# Minibinder replacements against an Actinomycetota amidohydrolase-related protein

The target is an amidohydrolase-related domain-containing protein from Actinomycetota, possibly a single domain of it.

Target sequence: MIIDAHVRLGTGREVDLTVEQLLATMDTLGIDHALVAPDERCTAYDNREGNEAVCSAAEASGGRLAAYAVANPWRGRSALDELARAKDAGAVALAVDPVLQGFDVLDGLLDPLLAFAGEQGWFVYIRTGTPPTALPLPAATLARRYPELRFLMGRSGATDFWIDAAPALRHAPNLHADTAYAPWDTVLSEFARDEQIGAGRCVFTTDAPYTVPRAETARILDWVTIDDTQRAEVLAGSAMRLLGANLPAGWA

Starting binder: MGKPVEEMKEKRKKSRELVKKLLKDPDPSSALFKLKRAFEQFHKDFKRIYDKNPEELDDDENFDALFKLYRAMNQEMDDVYVKLRKRREEERR

Here is the predicted structure of the unmutated complex.
């Protein structure tokens, strides 16, 4: 089983991805399921439009897709009302993007949204890797403040701070790293074999459309030096544990 | 071989020349930043070439030829990363 734990649907500044393109790629690559997040504009501004689009795509997918919810933390109570509406529409996790949404992970702005995620049993995806607002060590500090939540660092090595990802993961047991856009296969192998991290904290994502999904999938299947048990964790097991009680029917 | 493979060969040649120079950089921290940027550019080039050629790269032989070039350069950069990381660790002692 292969679960792609993060894909961004819709129109970005440089790239886009339709549901039809995503499903066709998944069929070609043998990816059984994907978690879909709203596009950049909807993540930053038009949260409801984005949540409706990804929740509708998930509902229409025949059990192939599940949706992240987004809400800009600057909107206060309105953000919480939108997350509640997205939860009722079938969303299974929270996605946040400090750069697109204009906040610092440690400034306290996110706290009400994290409390809501805790009430729903949702894990929290944080887009990381871009200074100054979205770094691995601050994400680990946040994760330690919320030990009952599960966190996923998006693009764990896309920036200058891949070296810091391992210390962050060791610091916060509830922090996870995705595999997308990883610059060096050696780093992924080291995460999986590290006694304080392990393959159960590494989560397969393609982060389409920003990557080449065929290359990201082949990396985990064929290139990274890990054993078959570790590979099964990275490809699916880790994502299933992130989802927990929100794991969709038929994904197990 | 088609146009996408020829273009990727040229991108790899440029990346390889840059990466070889990074092993000689006297500052391993600076070299690591430059290596990261070289990888980012090479990945963007690979994705652009892949996205521009959907019909040609639907052929498995054509895709495999392109993919081997990407993978080989990625491995070369990984090898350089390991060496530069070790040098930086030694200099920080």
């Amino acid at each position: 089983m292969i679960i792609d734990a993060h894909v961004r649907l819709g129109t970005g500044r440089e790239v886009d991805l339709t549901v039809e393109q995503l499903l066709a790629t998944m069929d070609t690559l043998g990816i059984d399921h994907a978690l879909v997040a709203p596009d950049e504009r909807c993540t930053a501004y038009d949260n409801r439009e984005g949540n409706e689009a990804v929740c509708s795509a998930a509902e229409a997918s025949g059990g192939r897709l599940a949706a992240y919810a987004v809400a800009n933390p600057w909107r206060g109570r309105s953000a919480l009302d939108e997350l509640a509406r997205a939860k009722d529409a079938g969303a299974v996790a929270l996605a946040v993007d400090p750069v697109l949404q204009g906040f610092d992970v440690l400034d306290g702005l996110l706290d009400p949204l994290l409390a809501f995620a805790g009430e729903q049993g949702w894990f929290v995806y944080i887009r990381t890797g871009t200074p100054p607002t979205a770094l691995p060590l601050p994400a680990a500090t946040l994760a330690r403040r919320y030990p009952e939540l599960r966190f996923l660092m998006g693009r764990s090595g896309a920036t200058d701070f891949w070296i810091d990802a391992a210390p962050a993961l060791r610091h916060a047991p509830n922090l996870h790293a995705d595999t997308a856009y990883a610059p060096w296969d050696t780093v992924l192998s080291e995460f999986a074999r590290d006694e304080q991290i392990g393959a159960g904290r590494c989560v397969f994502t393609t982060d389409a459309p920003y990557t080449v999904p065929r290359a990201e999938t082949a990396r985990i299947l064929d290139w990274v030096t890990i054993d078959d048990t570790q590979r099964a964790e990275v490809l699916a097991g880790s994502a299933m544990r992130l989802l927990g009680a929100n794991l969709p029917a038929g994904w197990a | 071989m088609g146009k996408p493979v020829e273009e990727m060969k040229e991108k790899r040649k440029k990346s390889r020349e840059l990466v070889k120079k990074l092993l000689k950089d006297p500052d391993p921290s600076s070299a690591l930043f430059k290596l990261k940027r070289a990888f980012e550019q090479f990945h963007k080039d690979f994705k652009r070439i892949y996205d521009k050629n959907p019909e040609e790269l639907d052929d498995d032989e054509n895709f495999d030829a392109l993919f081997k070039l990407y993978r080989a350069m990625n491995q070369e950069m990984d090898d350089v990363y390991v060496k530069l990381r070790k040098r930086r660790e030694e200099e920080r002692r």

All structures and binding outcomes here are computational predictions, and none has been measured.

## Around target Val212 and Trp223

The first mutant combines p.Lys47Ser and p.Arg71Tyr. Binder Lys47 hydrogen-bonds to the backbone of target Pro209 and lies along Tyr210, Thr211 and Val212, while binder Arg71 rests on target Trp223. The pair is predicted to bind worse than the starting design, which remains the current lead. The mutant cannot be placed reliably. Serine is probably too short to reach the loop as lysine does, though either replacement could be responsible.

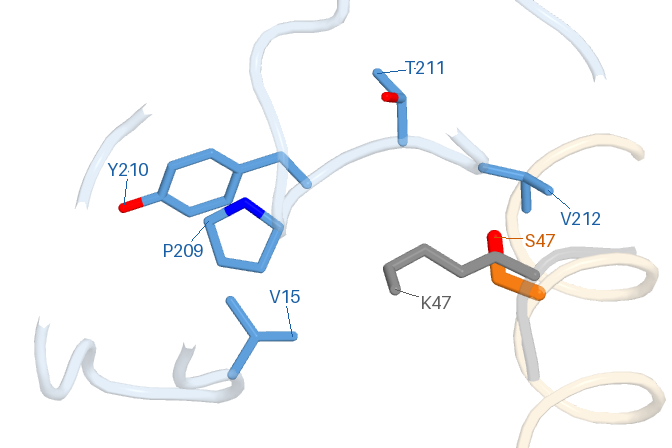
The p.Lys47Ser site, overlaid on the earlier pose near target Pro209 to Val212, with the old side chain gray, the new one orange and target residues blue. These views use one predicted model apiece and draw its polar contacts as dashes; a bond that most other predictions lack is treated as absent in the text.

Next come p.Tyr50His, p.Tyr70Phe and p.Arg88Tyr. Binder Tyr50 touches target Val212, Tyr70 meets target Ala215 and Trp223, and Arg88 only grazes target Ile163. The result is a large predicted loss. With the binding geometry uncertain, it cannot be traced to one replacement.

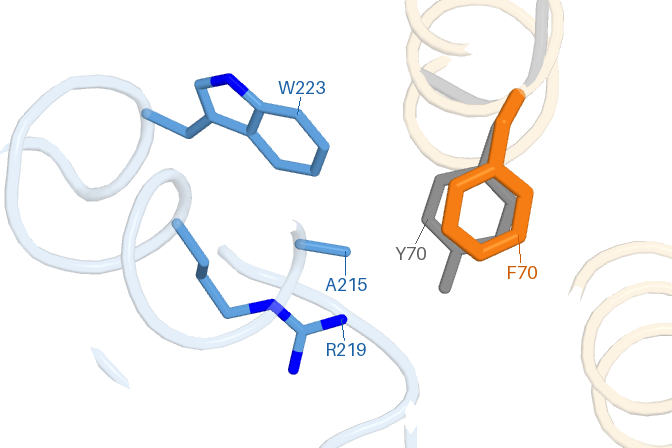
Replacement p.Tyr70Phe, overlaid on the earlier pose beside target Ala215, Arg219 and Trp223.

Replacements p.Arg71Phe and p.Arg88Leu swap hydrophobic side chains for the arginines beside target Trp223 and Ile163. This mutant is predicted to bind much worse and has no dependable pose. Removing two positive charges may be unhelpful against a surface with several acidic residues.

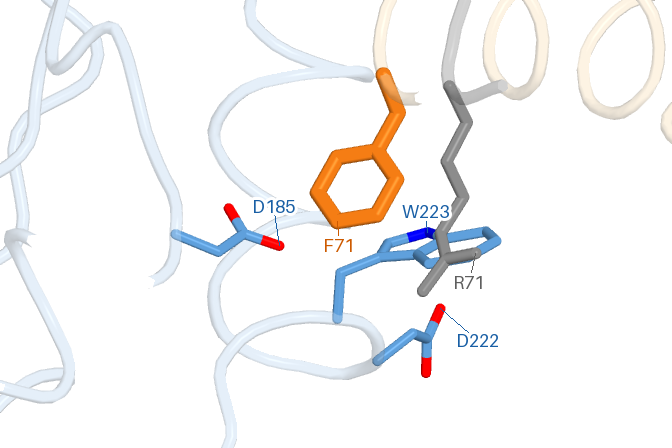
Replacement p.Arg71Phe near target Asp185, Asp222 and Trp223.

On its own, p.Arg71Met puts a flexible, uncharged chain where arginine lies against target Trp223. It is predicted to be deleterious in this background. No trustworthy contacts emerge to explain why.

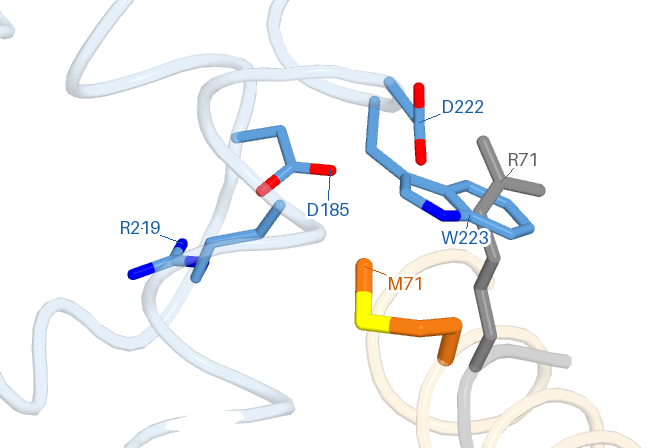
Replacement p.Arg71Met among target Asp185, Arg219, Asp222 and Trp223.

## The binder's aromatic face

One mutant carries p.Phe39Leu, p.Phe46Ile and p.Val82Thr. Binder Phe39 covers target Ala182 and Pro183, Phe46 covers target Val212 and Ala215, and Val82 touches target Thr186. A large predicted loss follows, and the pose is unresolved. The two rings may cover these small nonpolar residues better than branched chains can, but their effects are not separated.

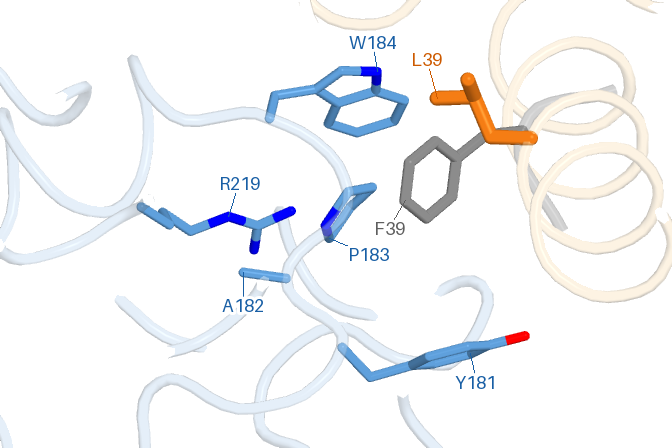
Replacement p.Phe39Leu, overlaid on the earlier pose by target Tyr181 to Trp184.

The pair p.Phe63Ile and p.Arg71Val shortens the side chains that lean on target Arg214 and Trp223, respectively. The combination is predicted to bind worse. Reduced reach is a plausible cause, although the model is too uncertain to show it.

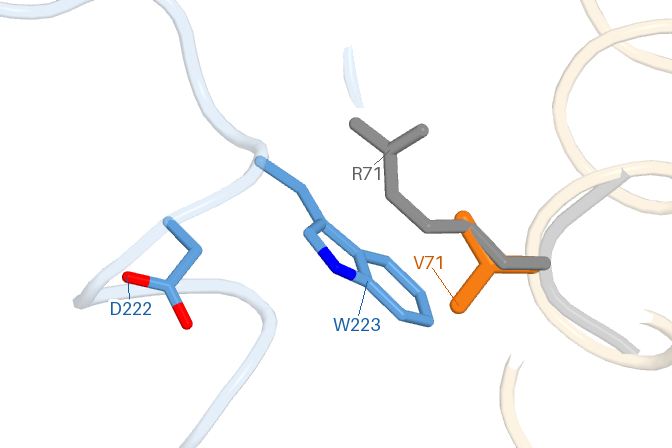
Replacement p.Arg71Val, overlaid on the earlier pose near target Asp222 and Trp223.

With p.Lys36Arg and p.Phe46Gly, the binder changes its lysine against target Thr159 and Asp160 and its ring against target Val212 and Ala215. The pair is predicted to be strongly deleterious, with no credible placement. Glycine is the likelier cause, since it removes the side chain and tends to destabilize a helix.

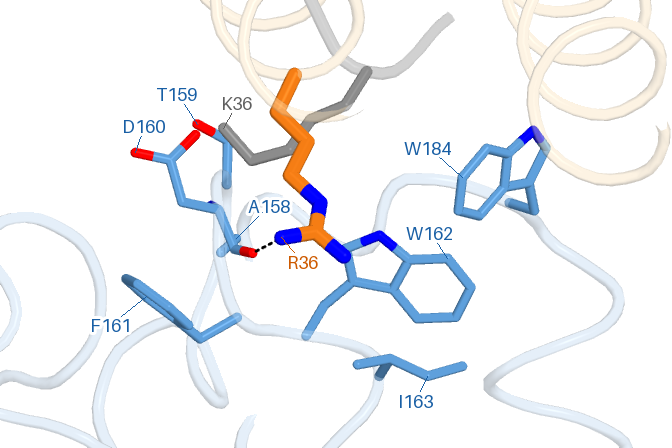
Replacement p.Lys36Arg beside target Thr159, Asp160 and Trp162.

The following mutant has p.Phe46Trp, p.Tyr81Ile and p.Val82Gln. Binder Phe46 sits on target Val212 and Ala215, Tyr81 on target Trp184 and Val187, and Val82 on target Thr186. Together they give a predicted loss. The pose is doubtful, so crowding at 46 and lost ring packing at 81 remain only possibilities.

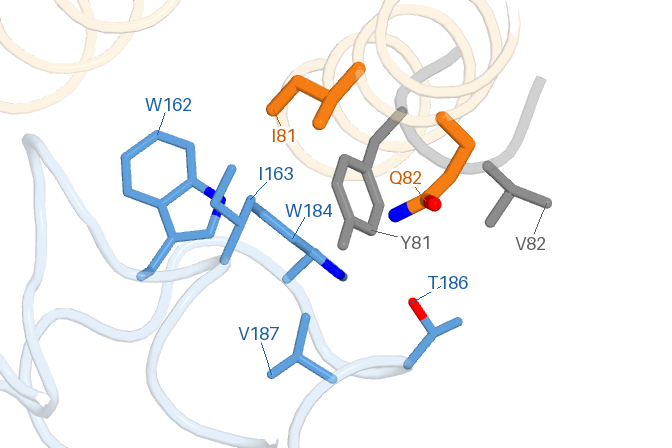
Replacements p.Tyr81Ile and p.Val82Gln near target Trp184, Thr186 and Val187.

Alone, p.Tyr81Phe removes just the hydroxyl from the ring that meets target Trp184 and Val187. It is predicted to bind worse than the current lead. The mutant is not reliably positioned, and the tyrosine's contacts offer no explanation.

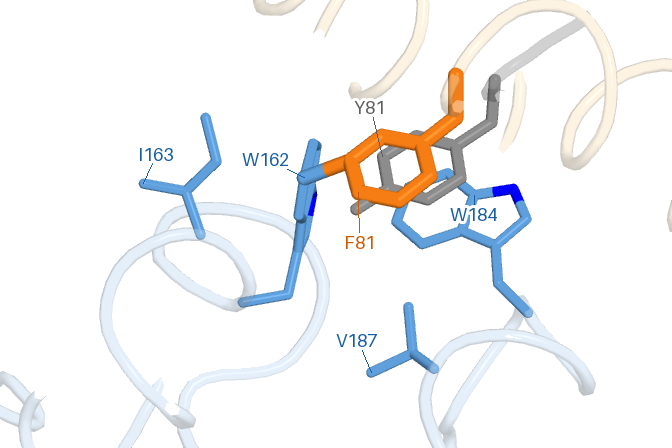
Replacement p.Tyr81Phe among target Trp162, Ile163, Trp184 and Val187.

## Polar contacts at target Glu190 and Thr186

Replacement p.Arg85Lys keeps the positive charge of a residue that forms a salt bridge with target Glu190. The outcome is a predicted loss. No firm pose is available, but lysine's shorter reach and lack of a guanidinium group may make it a poorer partner for the carboxylate.

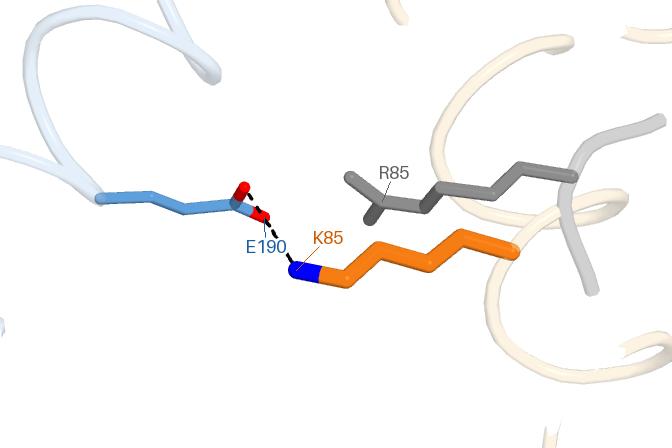
Replacement p.Arg85Lys opposite target Glu190.

Both p.Asn74Gln and p.Asp78Glu add one methylene. Binder Asn74 only brushes target Trp223, whereas Asp78 hydrogen-bonds to the backbone and side chain of target Thr186. The mutant is predicted to bind far worse, and its placement is uncertain. The Thr186 bonds may depend on aspartate's exact length, though position 74 could contribute.

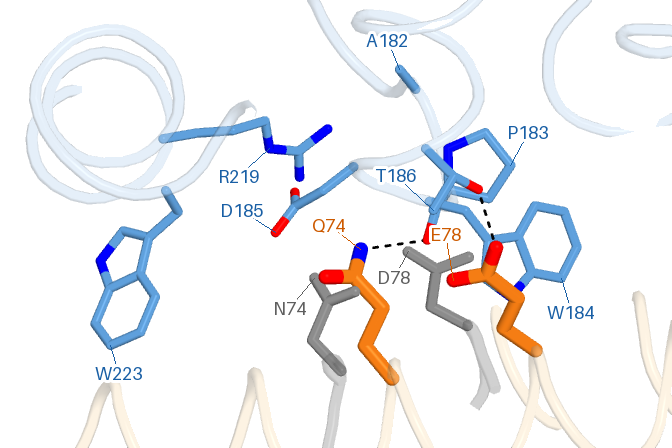
Replacements p.Asp78Glu and p.Asn74Gln near target Pro183, Thr186 and Trp223.

## Target Arg214 and the Thr159 loop

Replacement p.Phe63Trp enlarges the ring that rests on target Arg214. It is predicted to be beneficial, and this mutant becomes the current lead. Trp63 keeps that contact and also reaches target Val212, suggesting that the broader indole covers this patch more fully. Elsewhere, binder Tyr81 picks up target Trp162, and binder Phe39 loses target Ala182.

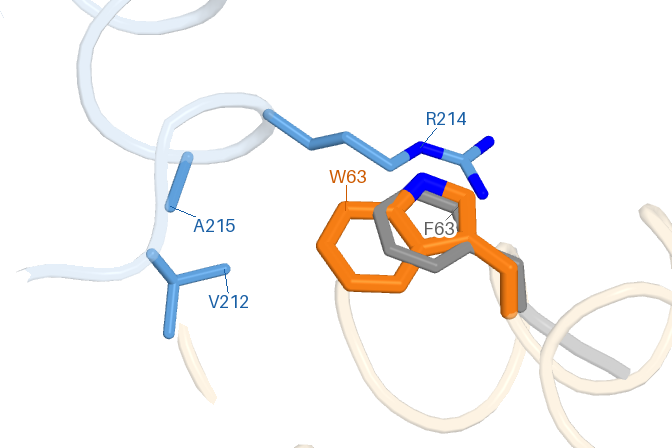
Replacement p.Phe63Trp against target Val212, Arg214 and Ala215.

On that background come p.Lys36His and p.Glu40Asp. Binder Lys36 now hydrogen-bonds to the target's Thr159 backbone, touches Thr159 and Trp162, and forms a salt bridge with Asp160. Binder Glu40 hydrogen-bonds to target Thr159 but sits close to the like-charged Asp160. The pair gives a large predicted gain and is carried forward. His36 touches target Thr159 and hydrogen-bonds to target Trp184. Asp40 stays against Thr159 and hydrogen-bonds to target Tyr181, which binder Phe39 now also contacts. Relief of the charge repulsion and the new bonds may outweigh the lost salt bridge, but neither replacement can be credited alone.

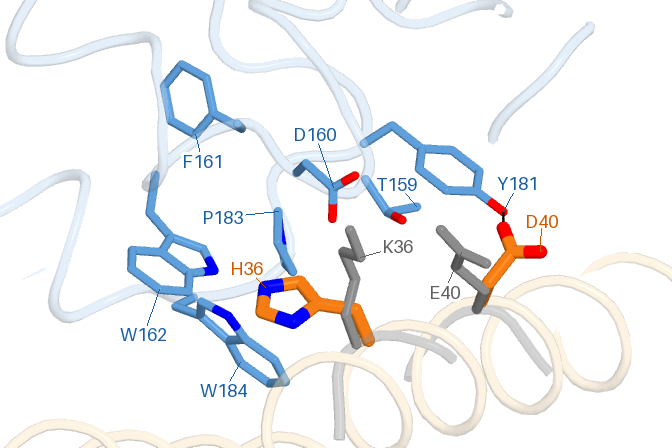
Replacements p.Lys36His and p.Glu40Asp near target Thr159, Asp160, Tyr181 and Trp184.

## Packing near target Val187, Trp223 and Trp162

Two earlier replacements are now paired, p.Tyr50His at the contact with target Val212 and p.Tyr81Phe at the contact with target Trp184 and Val187. The pair is predicted to be neutral and is not kept. Both new rings retain those partners, although binder Phe39 loses target Trp184. Neither tyrosine hydroxyl seems essential in this background.

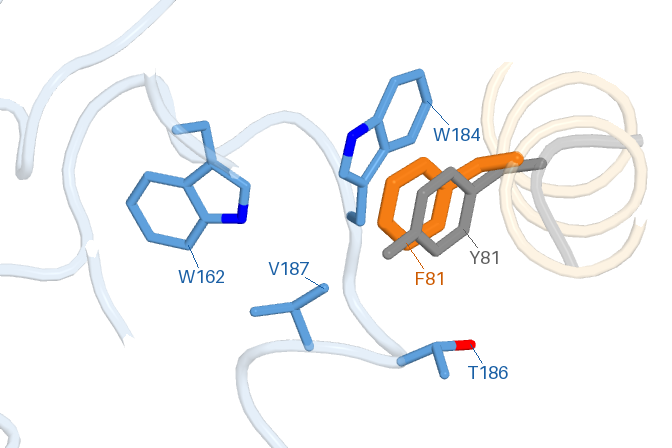
Replacement p.Tyr81Phe beside target Trp162, Trp184 and Val187.

Replacement p.Arg71Met is tried on the current lead, where the arginine still lies against target Trp223. Predicted binding is essentially unchanged, so Arg71 stays. Methionine touches target Arg219 as well as Trp223. Binder His36 gains contact with target Asp160 but loses its bond to target Trp184, while binder His43 bonds to the backbone of target Tyr210. These shifts may cancel out, and the contrast with the earlier predicted loss suggests that background matters.

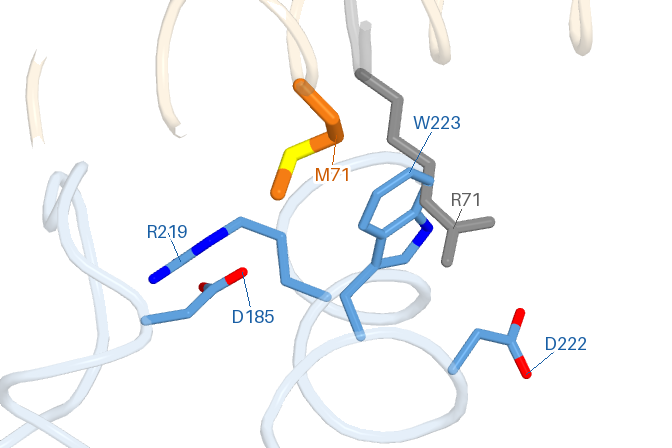
Replacement p.Arg71Met near target Arg219, Asp222 and Trp223.

Another mutant combines p.His36Trp, p.Phe67Ala and p.Tyr81Phe. Binder His36 touches target Thr159 and bonds to Trp184, Phe67 covers target Ala215, Ala218 and Trp223, and Tyr81 meets target Trp184 and Val187. It is predicted to bind better and becomes the current lead. Trp36 hydrogen-bonds to the target's Ala158 backbone and lies against Ala158, Thr159 and Trp162. Phe81 contacts target Trp162, Ile163 and Val187, while Ala67 retains only a glancing contact with target Trp223. Binder Phe39 trades target Trp184 for Ala182, and binder His43 and Arg71 gain bonds to the target backbone at Tyr210 and Trp223. Better packing around Trp162 may drive the gain, but the three replacements are not separated.

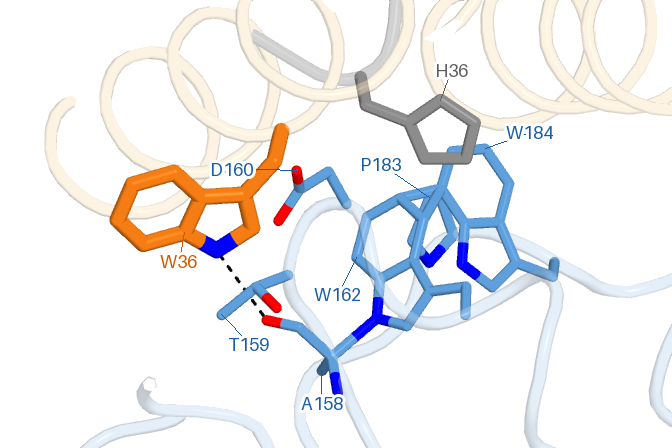
Replacement p.His36Trp beside target Ala158, Thr159 and Trp162.

## What the predictions favor

This last mutant is the best overall, carrying p.Lys36Trp, p.Glu40Asp, p.Phe63Trp, p.Phe67Ala and p.Tyr81Phe relative to the start. It is predicted to bind far better than the starting design, and its interface is modelled with confidence.

Final binder: MGKPVEEMKEKRKKSRELVKKLLKDPDPSSALFKLWRAFDQFHKDFKRIYDKNPEELDDDENWDALAKLYRAMNQEMDDVFVKLRKRREEERR

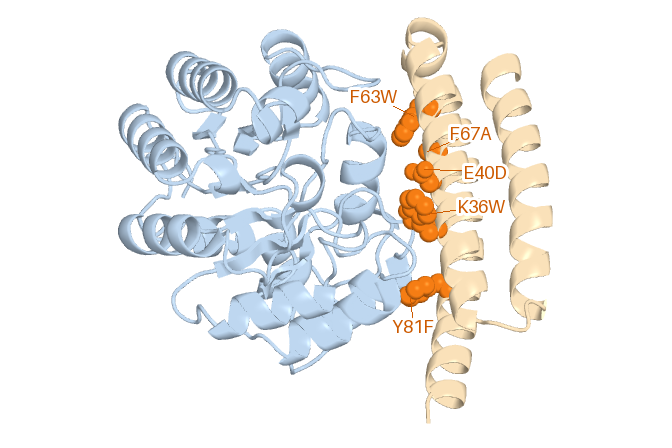
The final complex, with the target pale blue, the binder pale orange and side chains that differ from the start as orange spheres.

The predictions favor a broad aromatic face. Binder Trp36, Phe39 and Phe81 gather around target Trp162, with Phe39 extending over target Tyr181 to Pro183. Binder Phe46 and Tyr50 cover target Val212, and Tyr70 meets target Trp223. Tryptophan at 63, against target Arg214, is the only replacement with a predicted gain on its own. A ring at 67 appears dispensable in the final combination.

Polar side chains appear to need the right length. The favored set is binder Asp40 for target Tyr181, His43 and Lys47 for the backbone of the target's Pro209 loop, Asp78 for target Thr186, and Arg85 for target Glu190. Binder Arg71 suits target Trp223, though methionine is tolerated in a later background.

The predictions discourage lysine at 85 and an acidic group close to target Asp160. They also argue against shrinking 39, 46 or 47 and lengthening 74 and 78, although that evidence comes from combined replacements with uncertain poses.